Designing a minibinder against a bacterial tyrosine phosphatase

The target is a protein-tyrosine-phosphatase from Zetaproteobacteria, or possibly one domain of it.

Target sequence: MFMPTPIMMVCAGNICRSPFAEFYMRKALAEKGIEGEVFSRGLLLMPGKRVPEKGLKVALEFGVDMSTHMSQALLAPDMDRAALVLVMEPDQRQHLMKKRPEHLGKVMLLSQPCGGKVVDDPMGRSEETFRRVYGEIATCVDAWVKRF

The starting binder has 85 residues: RRKSEEEVVRDFLELLRLLAANGLNLSEEEIRRYLRDKVGVKSVRIGYSYVRSYIELVKRFGMPPEEARELIRFLFESYEEEGFP

Predicted structure:
């Protein structure tokens, strides 16, 4: 069984969504004994940000500790390095299509195997919103890992 | 132009099979011509990006050709049917 590796998770800030997807997928792969690298980046230039306290707290409910995460902006070498790029929203795929069209064939919605719904940005919203969004990400990540 | 999306996907996958059978040794121009003339993709530029990703998965990332083809089918099929909302 072969996983496309590395997998890059992408959202706008690399603060709330793509870090959870990264850490949750790493956990899910370890649980199945699948070797592979996962990392995450943001389309916005917002480096060095930690996951907000609500996100850290809610992620623990999913068995995920993101306390070491610091946001990083997506740079051209990241696109070359990744075997598969998973984005949270169609706008983010469109952004990559415009800037880096040669890589479009490895860019997909995280949610594609589970219905293709947009994964909303929980930044600045309630703990309940974080819980809903992280639950959606977990479901989609599990669907990807099942294909591996 | 008269092809269904299913027929486009089928013919795209045949290109990937031919590419694998030729040791990934078709030129970009040959691949682009095949995409335009035999497959009939909506955009040759975009179609080629999926072929490039396939080649990368097999050649650089060591993925078996059959598994790379199934992943690329999933990505390509989604784009050809509706694109992203």
């Amino acid at each position: 069984m072969f996983m496309p590796t590395p997998i890059m998770m992408v959202c706008a800030g690399n603060i709330c969504r793509s870090p959870f997807a990264e850490f949750y997928m790493r956990k899910a792969l370890a649980e199945k004994g699948i070797e592979g690298e996962v990392f995450s980046r943001g389309l916005l230039l917002m480096p060095g940000k930690r996951v907000p306290e609500k996100g850290l707290k809610v992620a623990l409910e999913f068995g995920v500790d993101m306390s070491t995460h610091m946001s990083q902006a997506l740079l051209a070498p990241d696109m070359d390095r990744a075997a598969l790029v998973l984005v949270m929203e169609p706008d983010q795929r469109q952004h990559l299509m415009k800037k880096r069209p040669e890589h479009l064939g490895k860019v997909m919605l995280l949610s594609q195997p589970c219905g293709g719904k947009v994964v909303d940005d929980p930044m600045g919203r309630s703990e309940e919103t974080f819980r809903r969004v992280y639950g959606e990400i977990a479901t989609c990540v599990d669907a990807w890992v099942k294909r591996f | 132009r008269r092809k269904s999306e299913e027929e486009v996907v089928r013919d795209f996958l045949e290109l990937l099979r031919l590419l694998a059978a030729n040791g990934l040794n078709l030129s970009e121009e040959e691949i682009r011509r095949y995409l335009r003339d035999k497959v009939g993709v909506k955009s040759v530029r975009i179609g080629y990006s999926y072929v490039r990703s396939y080649i990368e998965l097999v050649k650089r990332f060591g993925m078996p050709p059959e598994e790379a083809r199934e992943l690329i089918r999933f990505l390509f099929e989604s784009y050809e049917e509706e694109g992203f909302p």

The site on the target spans an N-terminal loop (Phe2, Pro4), residues Asp80 to Leu84, a stretch from Arg93 to Pro113, and helical Trp144 and Arg147. The binder faces it mainly with helices 3 and 4. All structures and effects here come from computational prediction and may not reflect real binding.

Each replacement is made in the binder and compared with the parent sequence, the best design so far. The parent changes only where stated.

Is p.Phe74Asp predicted to strengthen or weaken binding? It is predicted to weaken it greatly. Phe74, in helix 4, rests against target Gln112, Pro113, Trp144 and Arg147, whereas the variant has no reliable bound structure. A short, charged side chain probably cannot cover this patch, even with an arginine nearby.

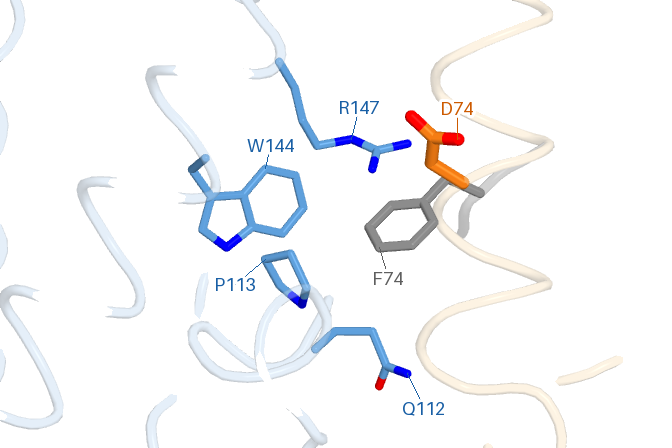
p.Phe74Asp is overlaid on the parent's pose by target Gln112, Pro113, Trp144 and Arg147, with the old side chain gray, the new one orange and target residues blue. The close-ups each come from a single predicted structure, whose polar contacts are dashed; the text counts only contacts that most of the models share.

How would you describe the impact of p.Leu75Tyr? Most likely strongly negative. Leu75, in helix 4, lies against target Leu84, Lys106 and Met108. With tyrosine the binder cannot be placed confidently, perhaps because the rigid ring and its hydroxyl do not fit there.

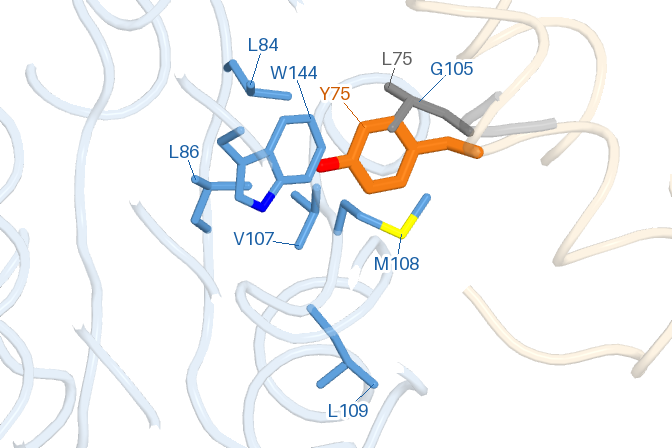
p.Leu75Tyr is overlaid on the parent's pose near target Leu84, Val107 and Met108.

Would p.Ile46Gln bind any differently from the parent sequence? Yes, more weakly in the model. Both side chains touch target Leu104 from helix 3, but a polar amide is presumably a poorer partner for leucine. Binder Arg52 also loses its hydrogen bond to the backbone of target Glu102.

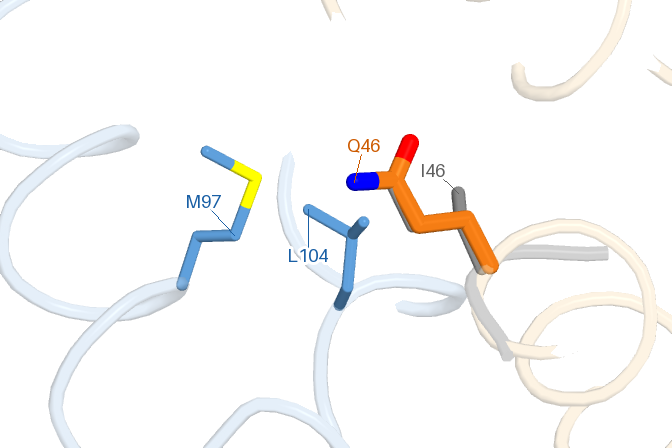
p.Ile46Gln is shown with target Met97 and Leu104.

Is p.Leu71Ile expected to strengthen or weaken binding? It is expected to weaken it. This helix 4 position touches target Pro4 either way, so the contacts offer no explanation. Isoleucine branches closer to the backbone and may suit the helix less well.

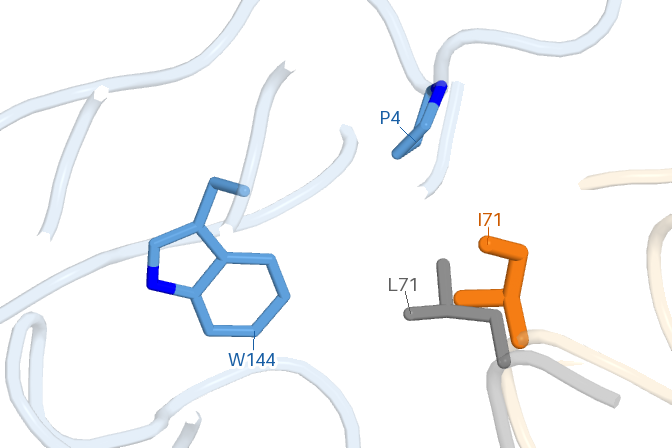
p.Leu71Ile is shown with target Pro4 and Trp144.

What impact does p.Phe61Trp have on binding? A negative one, most likely. Phe61, in helix 3, covers target Ala82 and Ala83. Tryptophan keeps Ala83 but trades Ala82 for Pro6, and neighboring contacts rearrange, suggesting that the larger ring shifts the binder's seating.

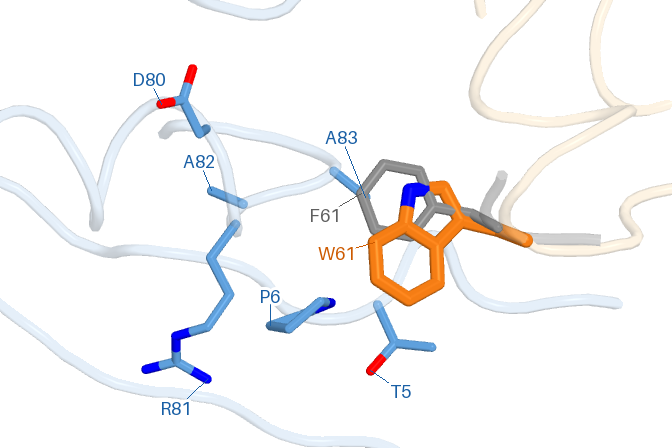
p.Phe61Trp is shown with target Pro6, Ala82 and Ala83.

Would p.Ile46Val change binding relative to the parent sequence? No, predicted binding is essentially the same. Valine still reaches target Leu104, so a smaller nonpolar group seems sufficient, although binder Met63 leaves target Pro4.

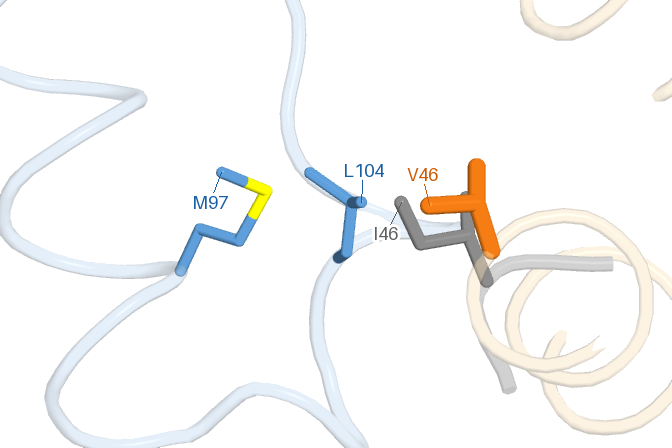
p.Ile46Val is shown with target Met97 and Leu104.

Is p.Tyr50Trp predicted to tighten or loosen binding? It is predicted to loosen it. Tyr50, in helix 3, lies over target Gly105 and hydrogen-bonds to target Arg93. Tryptophan keeps only the glycine contact, and binder Ile46 loses target Leu104. Both the missing hydroxyl and the extra bulk may contribute.

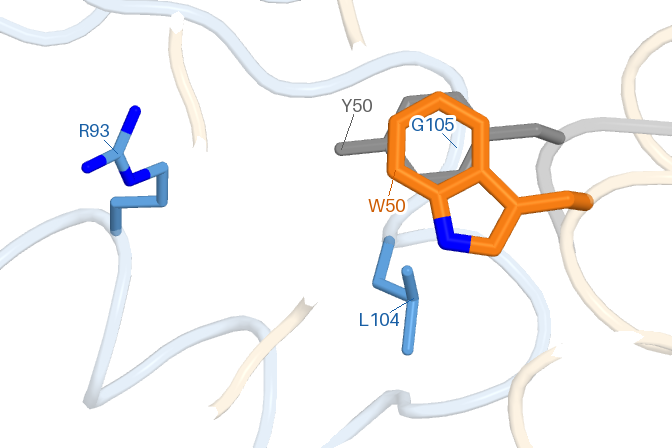
p.Tyr50Trp is shown with target Arg93, Leu104 and Gly105.

How would you describe the impact of p.Glu67Pro? Most likely strongly positive, and this design becomes the parent sequence. Glu67 touches target Phe2, while proline makes no lasting contact, but binder Leu71 now also reaches target Phe148. Proline may stabilize the start of helix 4 and so position the residues that follow.

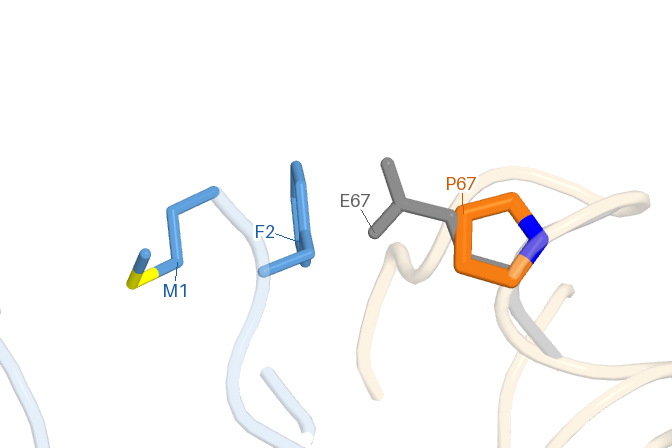
p.Glu67Pro is shown with target Met1 and Phe2.

Would p.Val58Ile bind differently from this parent? Yes, far more weakly by prediction, with no dependable bound structure. Val58, in helix 3, has no steady contact with the target, so interface contacts do not explain this. The extra carbon might crowd the binder's own core.

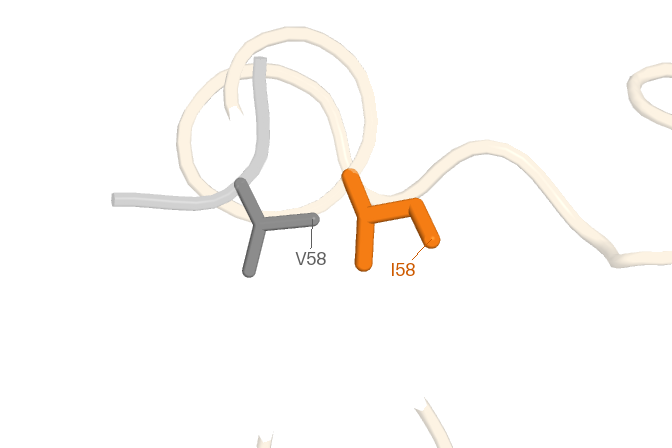
p.Val58Ile is shown with no target residue close enough to draw.

Is p.Tyr79Glu predicted to strengthen or weaken binding? It is predicted to weaken it sharply. Tyr79, in helix 4, only grazes target Arg93. Glutamate could in principle pair with that arginine, yet no convincing complex emerges. The ring may support the binder's fold or shield the interface edge.

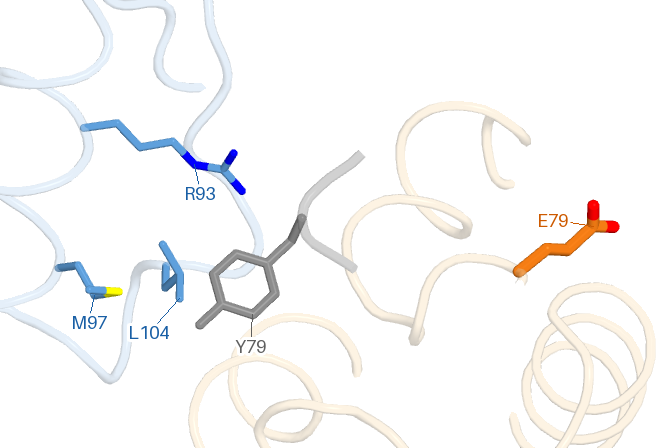
p.Tyr79Glu is overlaid on the parent's pose near target Arg93, Met97 and Leu104.

What is the impact of p.Phe61Asn? Most likely strongly negative. Phe61 now covers target Pro6, Ala82 and Ala83, and with small, polar asparagine the binder's placement becomes uncertain. Together with the tryptophan result, this suggests that the patch prefers a nonpolar group of phenylalanine's size.

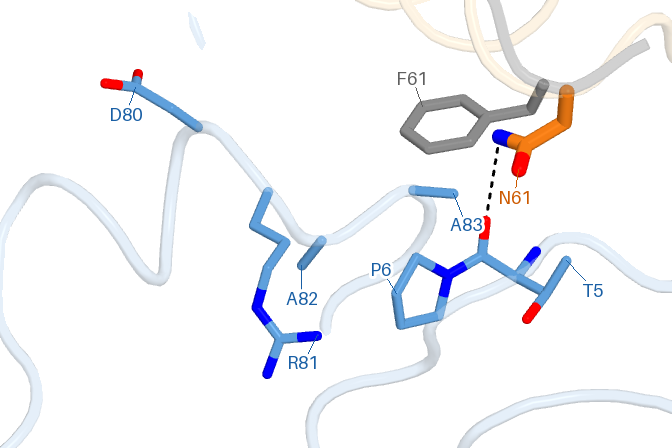
p.Phe61Asn is shown with target Pro6, Ala82 and Ala83.

Would p.Ile46Leu with p.Phe74Trp bind differently from the parent sequence? Yes, more weakly in the model. Leu46 adds target Met97 to its Leu104 contact, and Trp74 adds target Met108 to phenylalanine's partners. However, binder Leu75 loses target Lys106, and binder Ser78 loses target Met108 and Gln112. Neither replacement can be blamed alone.

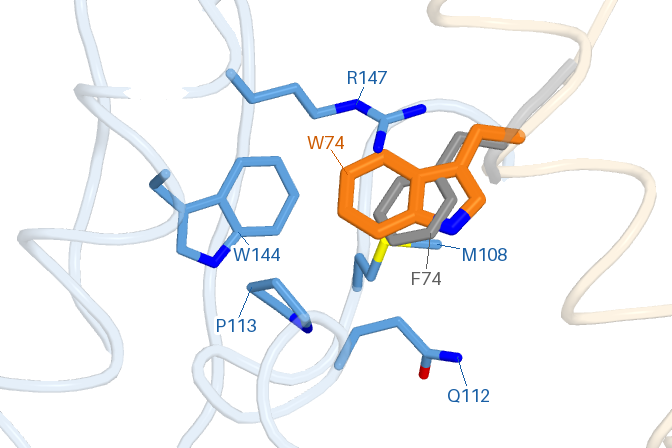
p.Phe74Trp is shown with target Met108, Gln112, Pro113, Trp144 and Arg147.

Is p.Glu70Ser with p.Phe74Trp expected to strengthen or weaken binding? The pair is expected to weaken it. Position 70, in helix 4, has no steady target contact with either side chain. Trp74 again reaches target Met108, while binder Ser78 loses that residue and binder Leu75 loses target Leu84. The ring may displace its neighbors, or serine may destabilize the helix.

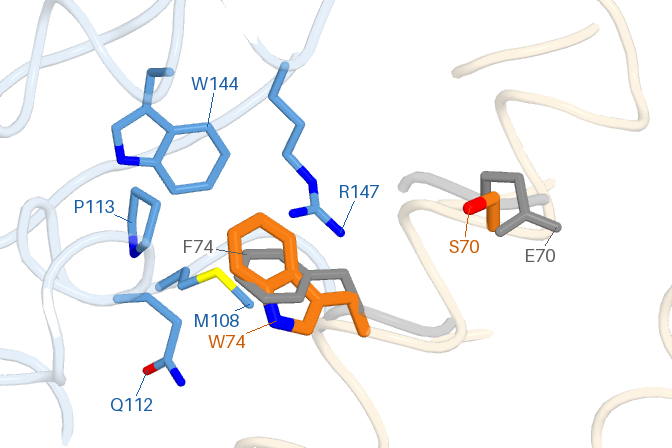
p.Phe74Trp and p.Glu70Ser are shown with target Met108, Pro113 and Trp144.

How would you describe the impact of p.Ser49Arg? Most likely strongly negative. Ser49, in helix 3, touches target Glu102 and hydrogen-bonds to the backbone of target Gly105. The variant finds no trustworthy binding position, probably because arginine is too large for so close an approach.

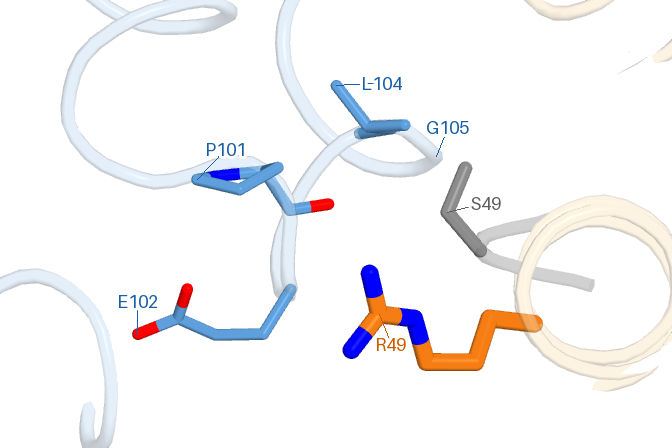
p.Ser49Arg is shown with target Glu102, Leu104 and Gly105.

Would p.Ser49Ala with p.Leu75Met bind any differently? No, essentially no differently in the model. Ala49 gives up serine's contacts and touches target Leu104. Flexible Met75 keeps leucine's partners and adds target Gly105 and Val107. Each replacement may be tolerated, or a gain may offset a loss.

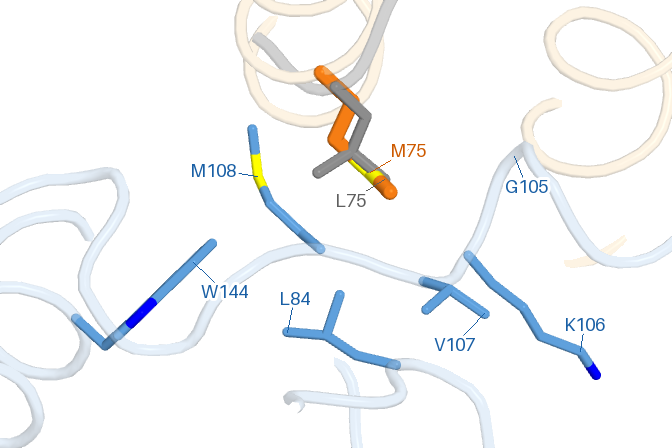
p.Leu75Met is shown with target Leu84, Gly105, Lys106, Val107 and Met108.

Is p.Arg45Lys predicted to strengthen or weaken binding? It is predicted to weaken it greatly, leaving the complex poorly defined. Arg45, in helix 3, merely brushes target Pro101, and lysine keeps the positive charge, so the contacts do not account for so large an effect.

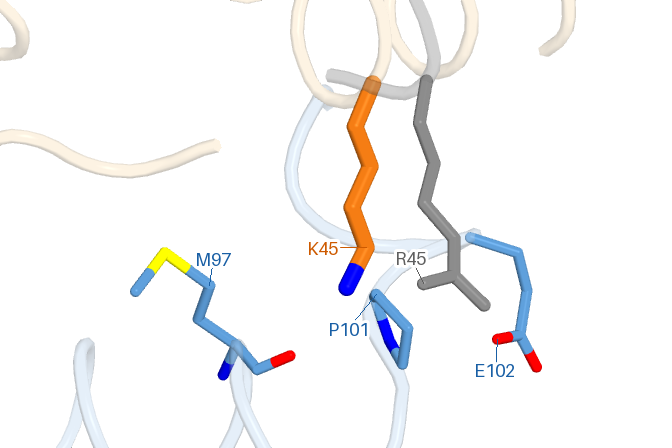
p.Arg45Lys is overlaid on the parent's pose near target Met97, Pro101 and Glu102.

What impact do p.Tyr50Glu and p.Leu71Phe have together? Most likely a strongly negative one, with no credible bound arrangement. Glutamate removes the ring that covers target Gly105 and bonds to target Arg93, while phenylalanine adds bulk where Leu71 meets target Pro4 and Phe148. Either could be responsible.

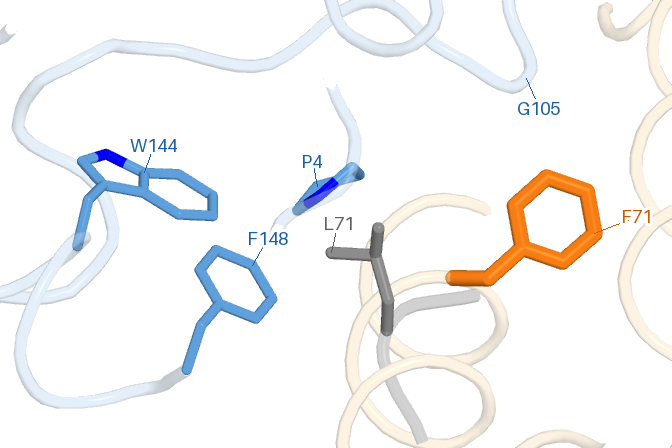
p.Leu71Phe is overlaid on the parent's pose near target Pro4, Trp144 and Phe148.

Would p.Phe74Trp with p.Gly83Leu bind differently from the parent sequence? Yes, more strongly by prediction, and both are carried forward. Trp74 again adds target Met108, which binder Tyr79 now touches too, although binder Tyr50 loses its bond to target Arg93. Position 83 has no steady target contact before or after, but leucine favors helices more than glycine does and may steady the end of helix 4.

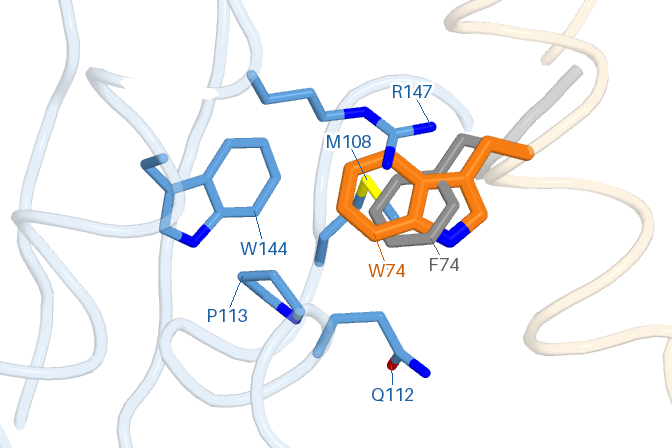
p.Phe74Trp is shown with target Met108, Gln112, Pro113, Trp144 and Arg147.

Is p.Ile46Leu predicted to strengthen or weaken this parent's binding? It is predicted to strengthen it, and the replacement is kept. The side chain moves from target Leu104 to Met97 and Pro101, both nonpolar, and binder Tyr50 regains its bond to target Arg93. This design differs from the earlier, less favorable Leu46 and Trp74 pairing only by Leu83, which suggests that Leu83 helps this combination work.

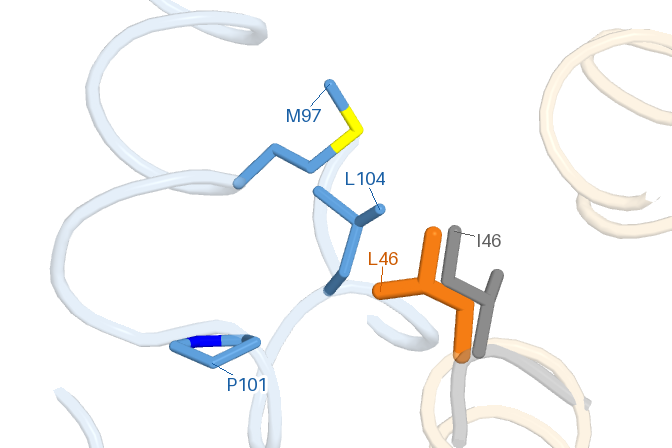
p.Ile46Leu is shown with target Met97, Pro101 and Leu104.

The best design overall carries p.Ile46Leu, p.Glu67Pro, p.Phe74Trp and p.Gly83Leu. It has a confidently modelled interface and is predicted to bind far better than the starting binder.

Final sequence: RRKSEEEVVRDFLELLRLLAANGLNLSEEEIRRYLRDKVGVKSVRLGYSYVRSYIELVKRFGMPPEPARELIRWLFESYEEELFP

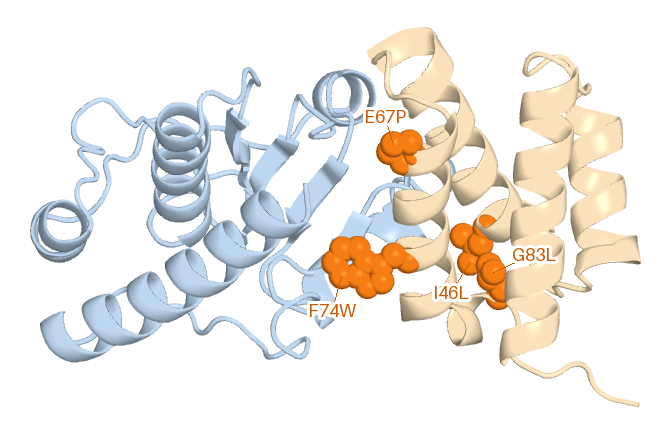
The final complex shows the target in pale blue, the binder in pale orange and the changed side chains as orange spheres.

The predictions favor well-fitted nonpolar side chains on the binder: an aromatic ring at 74 against target Pro113, Trp144 and Arg147, leucine or perhaps methionine at 75 against target Met108, leucine at 71 against target Pro4 and Phe148, and phenylalanine at 61 over target Pro6, Ala82 and Ala83. Binder position 46 suits an aliphatic residue, with leucine favored alongside Trp74 and Leu83.

Near target Gly105, the predictions favor a small binder residue at 49 and tyrosine at 50. The modelled interface also pairs binder Glu56 with target Lys106 and binder Glu82 with target Arg93, though neither is tested by replacement. Binder residues with little direct contact appear to matter too, so the predictions favor Pro67 and Leu83, and retaining Arg45, Val58 and Tyr79. They disfavor polar groups at 46 and 61, acids at 74 and 79, and added bulk at 49, 50, 58 and 61 or a ring at 75.